# Reading an antibody interface with a bacterial dehydratase

The target is a hydroxymyristoyl-ACP dehydratase from Nitrospirota, possibly one domain of the protein, and the binder is an antibody Fv, numbered sequentially along each chain. Every structure and every effect on binding here is computed, reflecting a model's assessment of the interface rather than a measurement.

Target sequence: MNTIRREIAACMTDLTESNHVLTSHFTFPDDFVGFQGHFPARKILPGVCQIQCVRFMLERWSTRTVALKEIVGAKYFAPIVPSEQVTCTCKEVRDTSEIFVLKAVLTKGEQKISEIKLKVRFVENNAEQ

Starting design: VH: QVQLQESGPGLVKPSETLSLTCSVSGASISDYFWIWIRQPAGKGLEWIGRFLYRPRANYNPSLRSRVTMSVDTSKNQFSLKLTSVTAADTAVYYCARDLSPYIPLIEVGYWGQGTLVTVSS VL: DIQMTQSPATLSASVGDRVSITCRASQSNIIGPAWYQQKPGKAPKLLIYKASRLHSGVPSRFSGSGSGSEFTLTISSLQPDDFAIYYCQQLLVTSGTFGQGTKVEIK

Here is the predicted structure of the unmutated complex.
């Protein structure tokens, strides 16, 4: 597990699933690795870290590694700063070995932060080592 | 094959600090999340805390004010300190590791053999 | 914190019996619990994770099922080695909560 995955895992507080919709909450501390160099005077979570949160939710839910095939779309409406709790909701998640597309929405309260659409595949692996 | 071994004093006086160390072989301490769990005699399992990365750990809220976990990567060890102990802290203490290095799961995959710590005058 | 309630507290059974242990979470829609076996004087060992996935080396007579807030560990044909205490555990990323345990003992 690389450093960014380890730190994202530490920022996630829960994960629930209902009817193939995944929901999780994340809070990024001031010293989160993703803020390094982004930006020195004003810490803002990079968009790539938001995509990594979605990947981790899928990996935790499926107990399989996620191969990201394509970022179909990503729209960013508001920044994420340290200590804010955000909710990430993943829809159209499929339990399949085939490629599929999902939609993720990040929110803070009722404020939309981002919309992300990803094309992914689960990679069968041994979660135990 | 991963192995975990608890070490530390088996007897601690009331009001003092319980200190335990877990020595790890067969896996690098940097690659996993590490856990302390305890079990009073004849009772169930109680999660104490999970070390995430320095300086962050998650602790059981009922123990949070008295517990600290730490890691020594050079010795491949992690440690528990529990302050101000009472007879209620008498238990078998287990160190443990998360199941997977790839997908951080809360499941406890591997356990040490346990060490009894008695709190008594 | 999510509460985990196991039933029964004690289960008396004979070798060859099919036995089931239930674990109920205080919150719905959880990803699913882990199940552990503990024998006297020994550390627990992992049997099942994510409600139904068998840990490496665990005999196939053990199985897990359930969803939402109610989960079941089943032993299809009880063996002498299976008399032990069984615990479920809720999987929260920031913490874990164990059920109170179920003792499976010889009838």
């Amino acid at each position: 597990m690389n450093t960014i995955r380890r730190e994202i895992a530490a920022c996630m507080t829960d994960l629930t699933e209902s009817n193939h919709v995944l929901t999780s909450h994340f809070t990024f501390p001031d010293d989160f690795v993703g803020f390094q160099g982004h930006f020195p005077a004003r810490k803002i979570l990079p968009g790539v870290c938001q995509i990594q949160c979605v990947r981790f939710m899928l990996e935790r839910w499926s107990t399989r590694t996620v191969a990201l095939k394509e970022i179909v779309g990503a729209k960013y409406f508001a920044p994420i700063v340290p200590s804010e709790q955000v909710t990430c909701t993943c829809k159209e998640v499929r339990d399949t070995s085939e490629i599929f597309v999902l939609k993720a929405v990040l929110t803070k309260g009722e404020q939309k932060i981002s919309e992300i659409k990803l094309k992914v595949r689960f990679v069968e692996n041994n979660a135990e080592q | 094959q991963v192995q975990l071994q608890e070490s530390g004093p088996g007897l601690v006086k009331p009001s003092e600090t319980l200190s335990l160390t877990c020595s790890v072989s067969g896996a690098s301490i940097s690659d996993y999340f590490w856990i302390w769990i305890r079990q009073p005699a004849g009772k169930g399992l109680e999660w104490i805390g999970r070390f995430l990365y320095r300086p962050r750990a998650n602790y059981n809220p009922s123990l949070r004010s008295r517990v600290t976990m730490s890691v020594d990567t050079s010795k491949n060890q992690f440690s528990l300190k529990l302050t101000s102990v009472t007879a209620a802290d008498t238990a078998v203490y287990y160190c443990a590791r998360d199941l997977s290095p790839y997908i951080p799961l809360i499941e406890v995959g591997y356990w040490g053999q346990g060490t009894l710590v008695t709190v008594s005058s | 914190d999510i509460q985990m309630t196991q039933s029964p507290a004690t289960l008396s059974a004979s070798v060859g019996d099919r036995v089931s242990i239930t674990c109920r979470a205080s919150q719905s829609n959880i990803i699913g619990p882990a199940w552990y076996q503990q024998k006297p004087g020994k550390a627990p060992k992992l049997l099942i994770y994510k409600a139904s996935r068998l840990h490496s080396g665990v005999p196939s007579r053990f199985s897990g099922s359930g969803s939402g807030s109610e989960f079941t560990l089943t032993i299809s044909s009880l063996q002498p080695d299976d008399f032990a205490i069984y615990y479920c555990q809720q999987l929260l990323v920031t913490s874990g909560t164990f059920g109170q345990g179920t003792k499976v003992e010889i009838k």

At the start, heavy CDR1 and CDR2 gather around target R6 and A10. Heavy CDR3 lies against the helix carrying target F56 to R60 and reaches the target's tail, A127 to Q129. Light CDR2 meets target W61 to T63 and E128, while light CDR1 and CDR3 cover target M12 to E17. Each round edits the current lead, initially this design.

## Around the target's tail

Round 1: what follows from heavy D to S at position 31, light I to V at 31 and light Y to D at 49?

Prediction: the modelled interaction gets much weaker. Heavy D31 only grazes the target, but light I31 rests on target L15 to E17, and light Y49 on target E128. The variant has no reliable pose. Replacing a ring with an acid beside a glutamate may cause repulsion, though any of the edits could contribute.

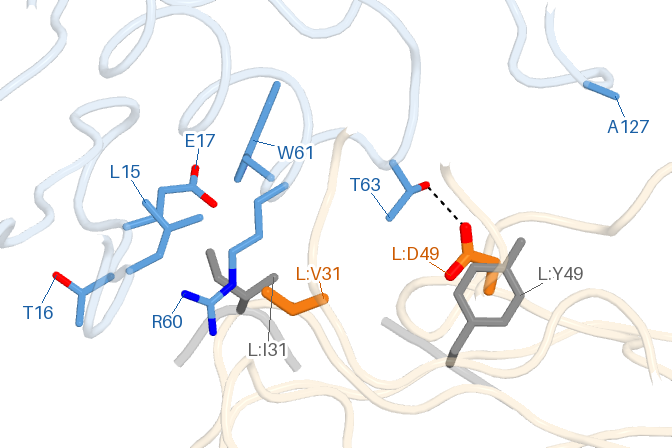
The light edits at 31 (I to V) and 49 (Y to D) near target L15 to E17 and T63, with old side chains gray, new ones orange and target residues blue. In every panel, a dashed line is a polar contact in that particular model; the text goes by what most predictions agree on, which may be fewer bonds.

Round 2: how does the design respond to heavy Y to T at position 102 and heavy E to Q at 107?

Prediction: it ranks far lower. Heavy Y102 lies against target Q129, whereas heavy E107 has no lasting contact. The model cannot place the variant with confidence, so the smaller side chain and the lost charge both remain suspects.

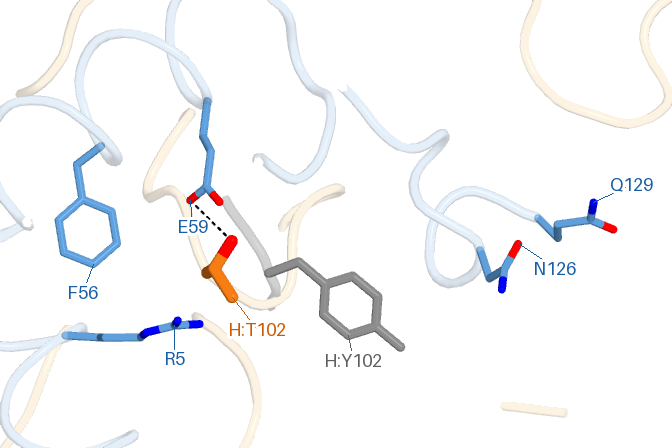
Heavy Y to T at 102, with target R5, N126 and Q129.

Round 3: what about heavy S to D at position 100 alone?

Prediction: the calculation strongly disfavors it. The serine nestles against target A127 and hydrogen-bonds to its backbone, while aspartate yields no dependable pose. A larger, charged group that cannot donate that bond probably fits poorly here.

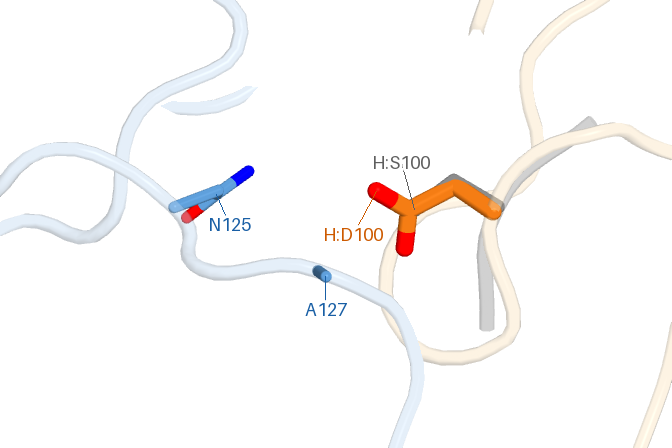
Heavy S to D at 100, beside target N125 and A127.

Round 4: where do heavy Y to D at position 110 and light L to R at 54 take the design?

Prediction: it becomes a far poorer predicted binder. The original residues merely brush target Q129 and E128, respectively, yet the variant's placement is uncertain. Such faint contacts do not explain the drop; these residues may support the antibody's own loops.

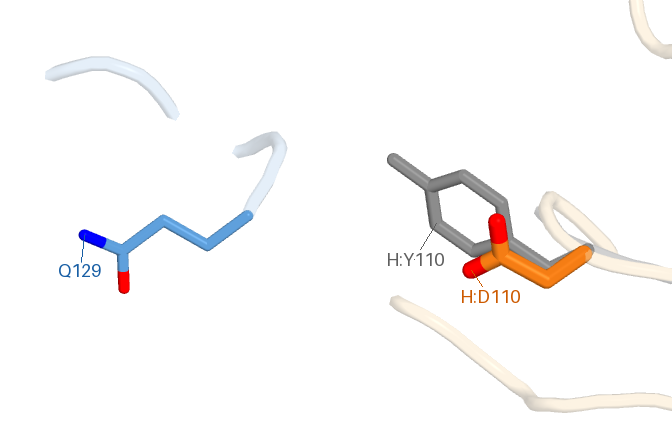
Heavy Y to D at 110, overlaid on the earlier pose near target Q129.

## Heavy CDR2 and light CDR1

Round 5: what does heavy Y to R at position 53 do?

Prediction: the ranking is essentially unchanged, and the current lead stays. Tyrosine lies against target E7 and A10; arginine keeps the E7 contact and forms salt bridges with target E7 and D31. Elsewhere, light V93 gains target T13 and heavy L105 loses target R60. The new charge pairs seem only to offset the lost packing.

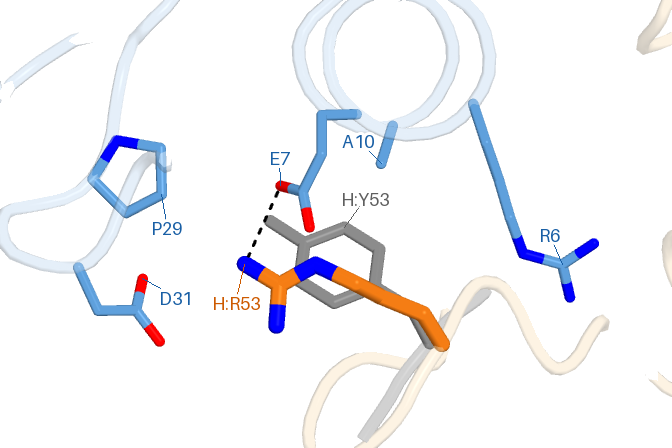
Heavy Y to R at 53, with target E7, A10 and D31.

Round 6: how do light N to L at position 29 and light I to L at 31 fare?

Prediction: this pair ranks much lower. Light N29 makes a backbone-to-backbone hydrogen bond with target E17, and light I31 covers the same stretch. No trustworthy pose emerges with the leucines. Side chains can influence a loop's backbone shape, which may be the trouble.

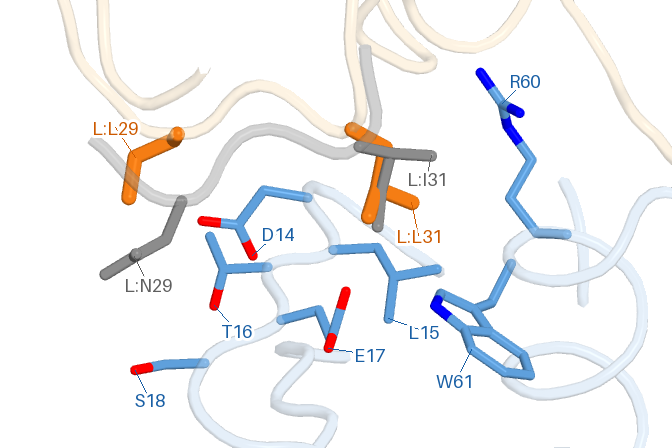
Leucine replacing light N29 and I31, beside target L15 to E17.

Round 7: what happens with light N to I at position 29 and light L to F at 91?

Prediction: the modelled interaction weakens sharply, leaving no clear pose. Light N29 again gives way to a hydrophobic residue, while light L91, which skims target R60, grows bulkier. Position 29 may prefer a polar side chain, but neither round isolates it.

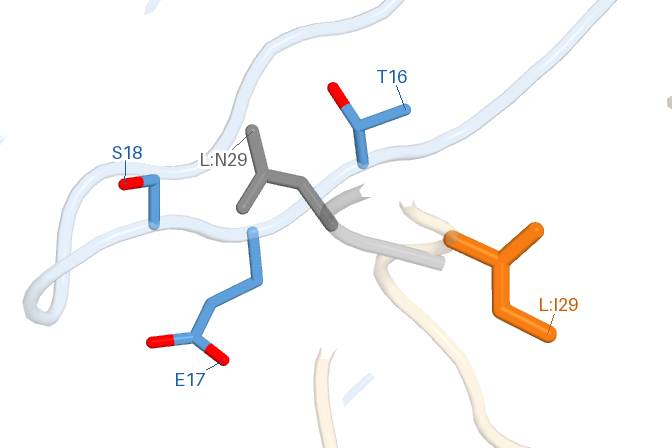
Light N to I at 29, overlaid on the earlier pose near target T16 to S18.

## Heavy CDR3 and its light-chain neighbours

Round 8: what comes of heavy Y to D at position 102 and light R to L at 53?

Prediction: the result is a poorer predicted binder. Heavy D102 gives up the packing on target Q129 and only grazes target R5. Light L53 rests on target T63 but loses arginine's hydrogen bonds to target S62 and T63, and heavy L99 leaves target E128. These losses apparently outweigh removing a positive charge near target R64.

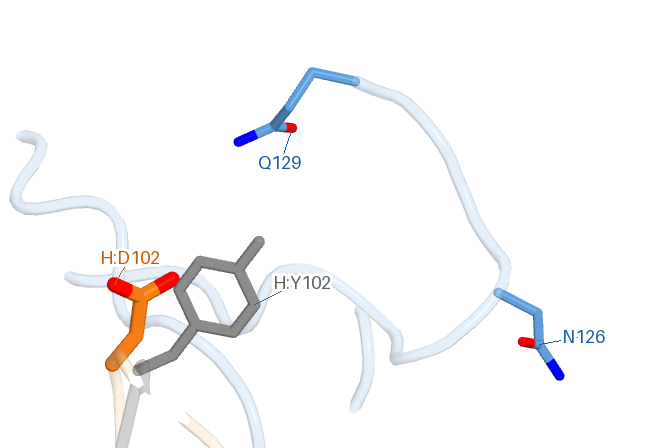
Heavy Y to D at 102, with target N126 and Q129.

Round 9: what is the effect of heavy P to G at position 101, light H to R at 55 and light T to N at 94?

Prediction: the modelled interaction gets stronger, and all three edits enter the current lead. Light R55 makes a salt bridge with target E128 where histidine made a hydrogen bond. Heavy G101 and light N94 loosen their contacts with target Q129 and T13, respectively.

Meanwhile, heavy S100 gains a bond to the target Q129 backbone, and heavy I103 and L105 reach target A127. Heavy L105 loses target R60, and light Y49 stops packing against target E128. Glycine may let the loop settle along the tail, but the credit cannot be divided.

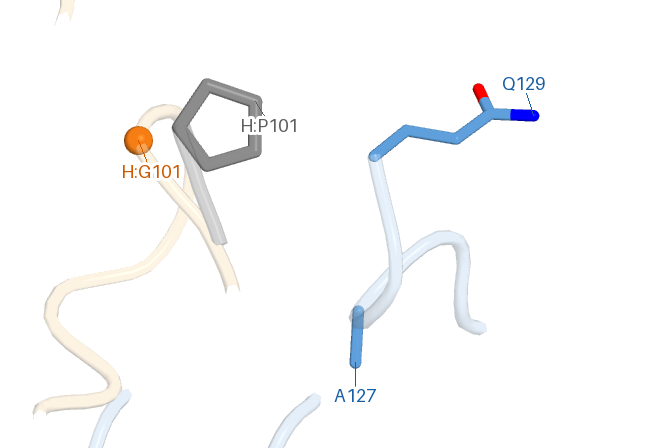
Heavy P to G at 101, beside target A127 and Q129.

Round 10: how do heavy S to R at position 100, heavy Y to L at 102 and light N back to T at 94 work together?

Prediction: they are disfavored by the calculation. Heavy R100 trades backbone bonds with target A127 and Q129 for a bond to target N125. Heavy Y102, by now bonded to target R5 and lying on target T65, becomes a leucine that scarcely meets the target. Light T94 regains target T13, but several heavy-chain backbone bonds to target R6 disappear as another forms. Together with round 3, this suggests that heavy position 100 suits a small, neutral residue.

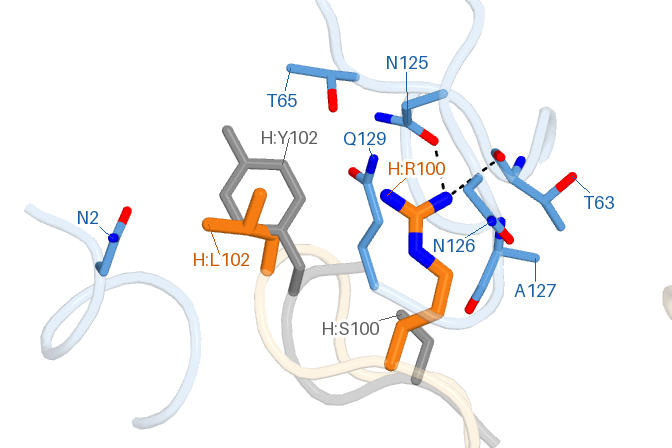
Heavy S to R at 100 and Y to L at 102, with target T65 and N125 to A127.

Round 11: what about heavy P to L at position 104 and heavy Y to F at 110?

Prediction: the design ranks far lower, with no convincing pose. Heavy P104 sits against target F56 and R60, and the heavy Y110 hydroxyl now bonds to the target E128 backbone. Phenylalanine lacks that hydroxyl and leucine lacks proline's rigidity; either loss could matter.

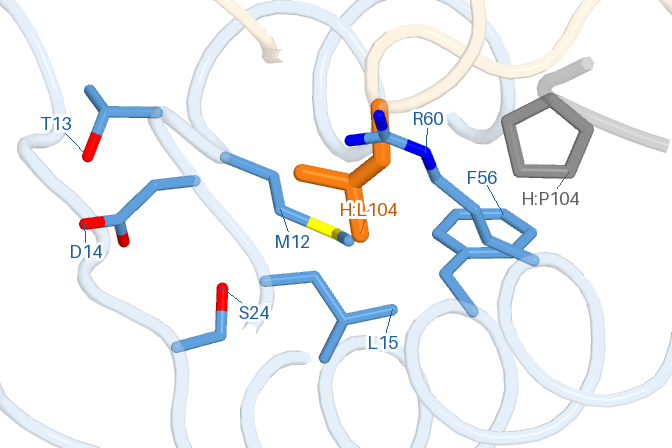
Heavy P to L at 104, overlaid on the earlier pose near target F56 and R60.

Round 12: what results from heavy Y to L at position 102 with light S to D at 52?

Prediction: this is a better predicted binder, and both edits are carried forward. Heavy L102 keeps the backbone bond to target R5, exchanges packing on target T65 for N125, and pairs backbones with target Q129. Heavy E107 gains a salt bridge with target R60 as heavy I106 leaves it. Light position 52 has no lasting contact before or after. The contrast with round 10 suggests that this leucine's fit depends on the accompanying residues.

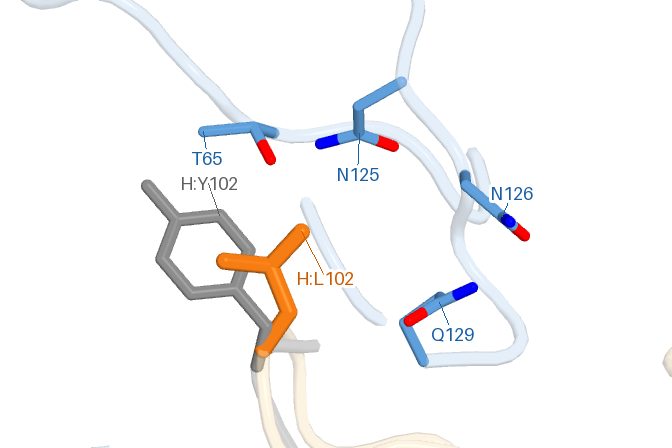
Heavy Y to L at 102, with target T65, N125, N126 and Q129.

## The light chain along the target's helix

Round 13: what does light L to V at position 91 do by itself?

Prediction: the calculation favors it, so valine joins the current lead. Leucine has no lasting contact here, and valine only brushes target R60. Heavy L102, however, gains packing on target T65, N126 and Q129. Heavy L105 loses target A127, while heavy Y110 and light N29 lose their bonds to target E128 and E17. The benefit is probably indirect, with the smaller side chain letting heavy CDR3 reseat.

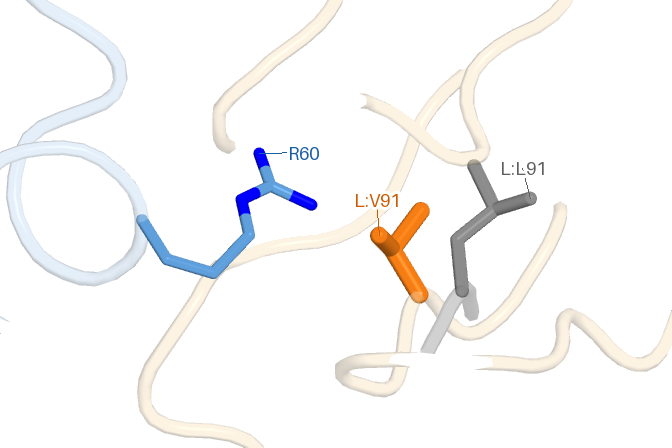
Light L to V at 91 near target R60, with the two designs superimposed.

Round 14: how does the design take heavy Y to W at position 53, light Y to W at 49 and light S to T at 56?

Prediction: the modelled interaction gets weaker. Heavy position 53 stays marginal, and light T56 preserves serine's bonds to target E128. Light W49 adds packing on target A127 but loses tyrosine's hydrogen bond to target E128. Although heavy R56 gains a salt bridge with target E7, heavy L102 loses target R5, T65 and N126. The larger rings may shift the fit at that loop's expense.

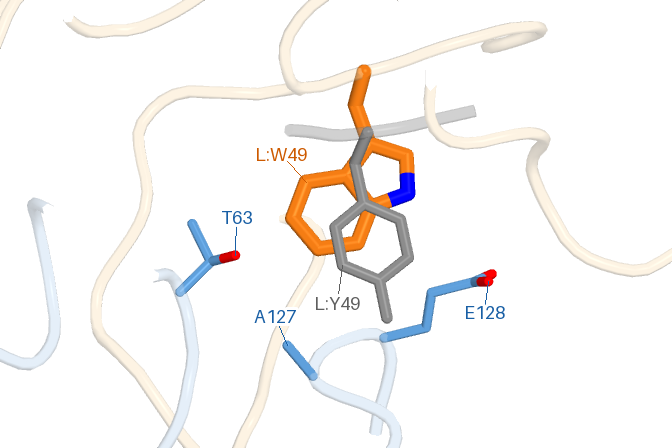
Light Y to W at 49, with target T63, A127 and E128.

Round 15: what follows from heavy Y to Q at position 32, light I to D at 31 and light K to I at 50?

Prediction: the variant is strongly disfavored and cannot be placed reliably. Heavy Y32 bonds through its backbone to target R6, light I31 now rests on target R60, and light K50 bonds to the target W61 backbone. Isoleucine cannot replace lysine's hydrogen bond, though all three edits may contribute.

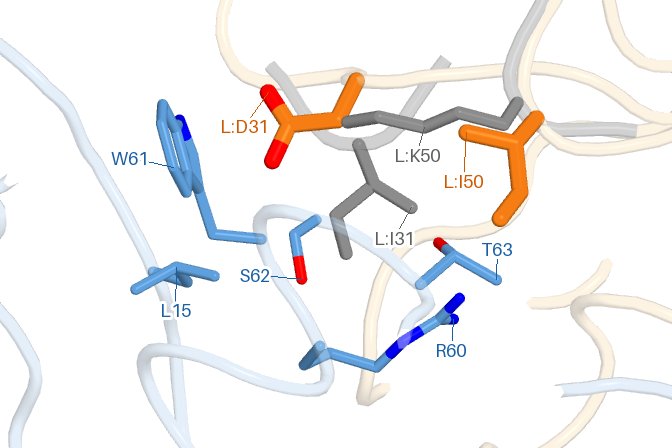
Light K to I at 50 and I to D at 31, overlaid on the earlier pose near target R60 to T63.

## The assembled interface

The best design comes from round 13, has a confidently modelled interface and ranks far higher than the start. It carries heavy G101 and L102 with light D52, R55, V91 and N94.

Final design: VH: QVQLQESGPGLVKPSETLSLTCSVSGASISDYFWIWIRQPAGKGLEWIGRFLYRPRANYNPSLRSRVTMSVDTSKNQFSLKLTSVTAADTAVYYCARDLSGLIPLIEVGYWGQGTLVTVSS VL: DIQMTQSPATLSASVGDRVSITCRASQSNIIGPAWYQQKPGKAPKLLIYKADRLRSGVPSRFSGSGSGSEFTLTISSLQPDDFAIYYCQQVLVNSGTFGQGTKVEIK

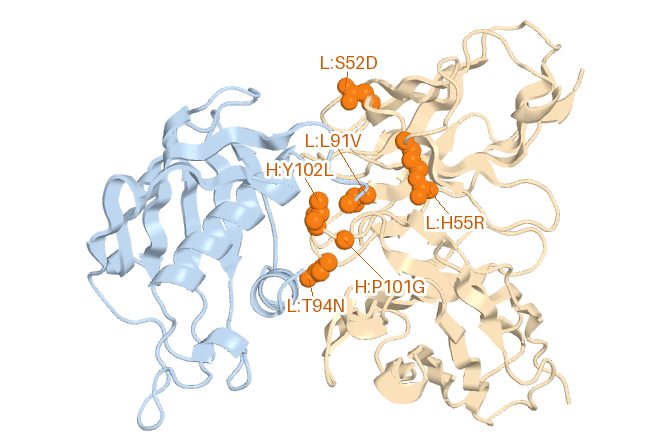
The whole final complex, with the target pale blue, the binder pale orange and side chains that differ from the start as orange spheres.

## What this target wants

The predictions favor a heavy CDR3 fitted between the target's helix and tail: small, neutral S100, flexible G101, and nonpolar L102, I103 and P104, with E107 pairing with target R60. Heavy S30, Y32 and L52 hold target R6 through their backbones.

On the light chain, they favor hydrogen-bond donors at K50 and R53 for the backbone of target W61 to T63, hydroxyls at Y49 and S56 for target E128, isoleucines at 30 and 31 for packing, and a compact valine at 91.

The clearest edit to avoid is aspartate at heavy 100, and arginine at heavy 53 brings no predicted gain despite its salt bridges. More tentatively, since these edits came in groups, the calculations discourage hydrophobic residues at light 29, acids at light 49 and heavy 102, and replacing heavy P104 or Y110.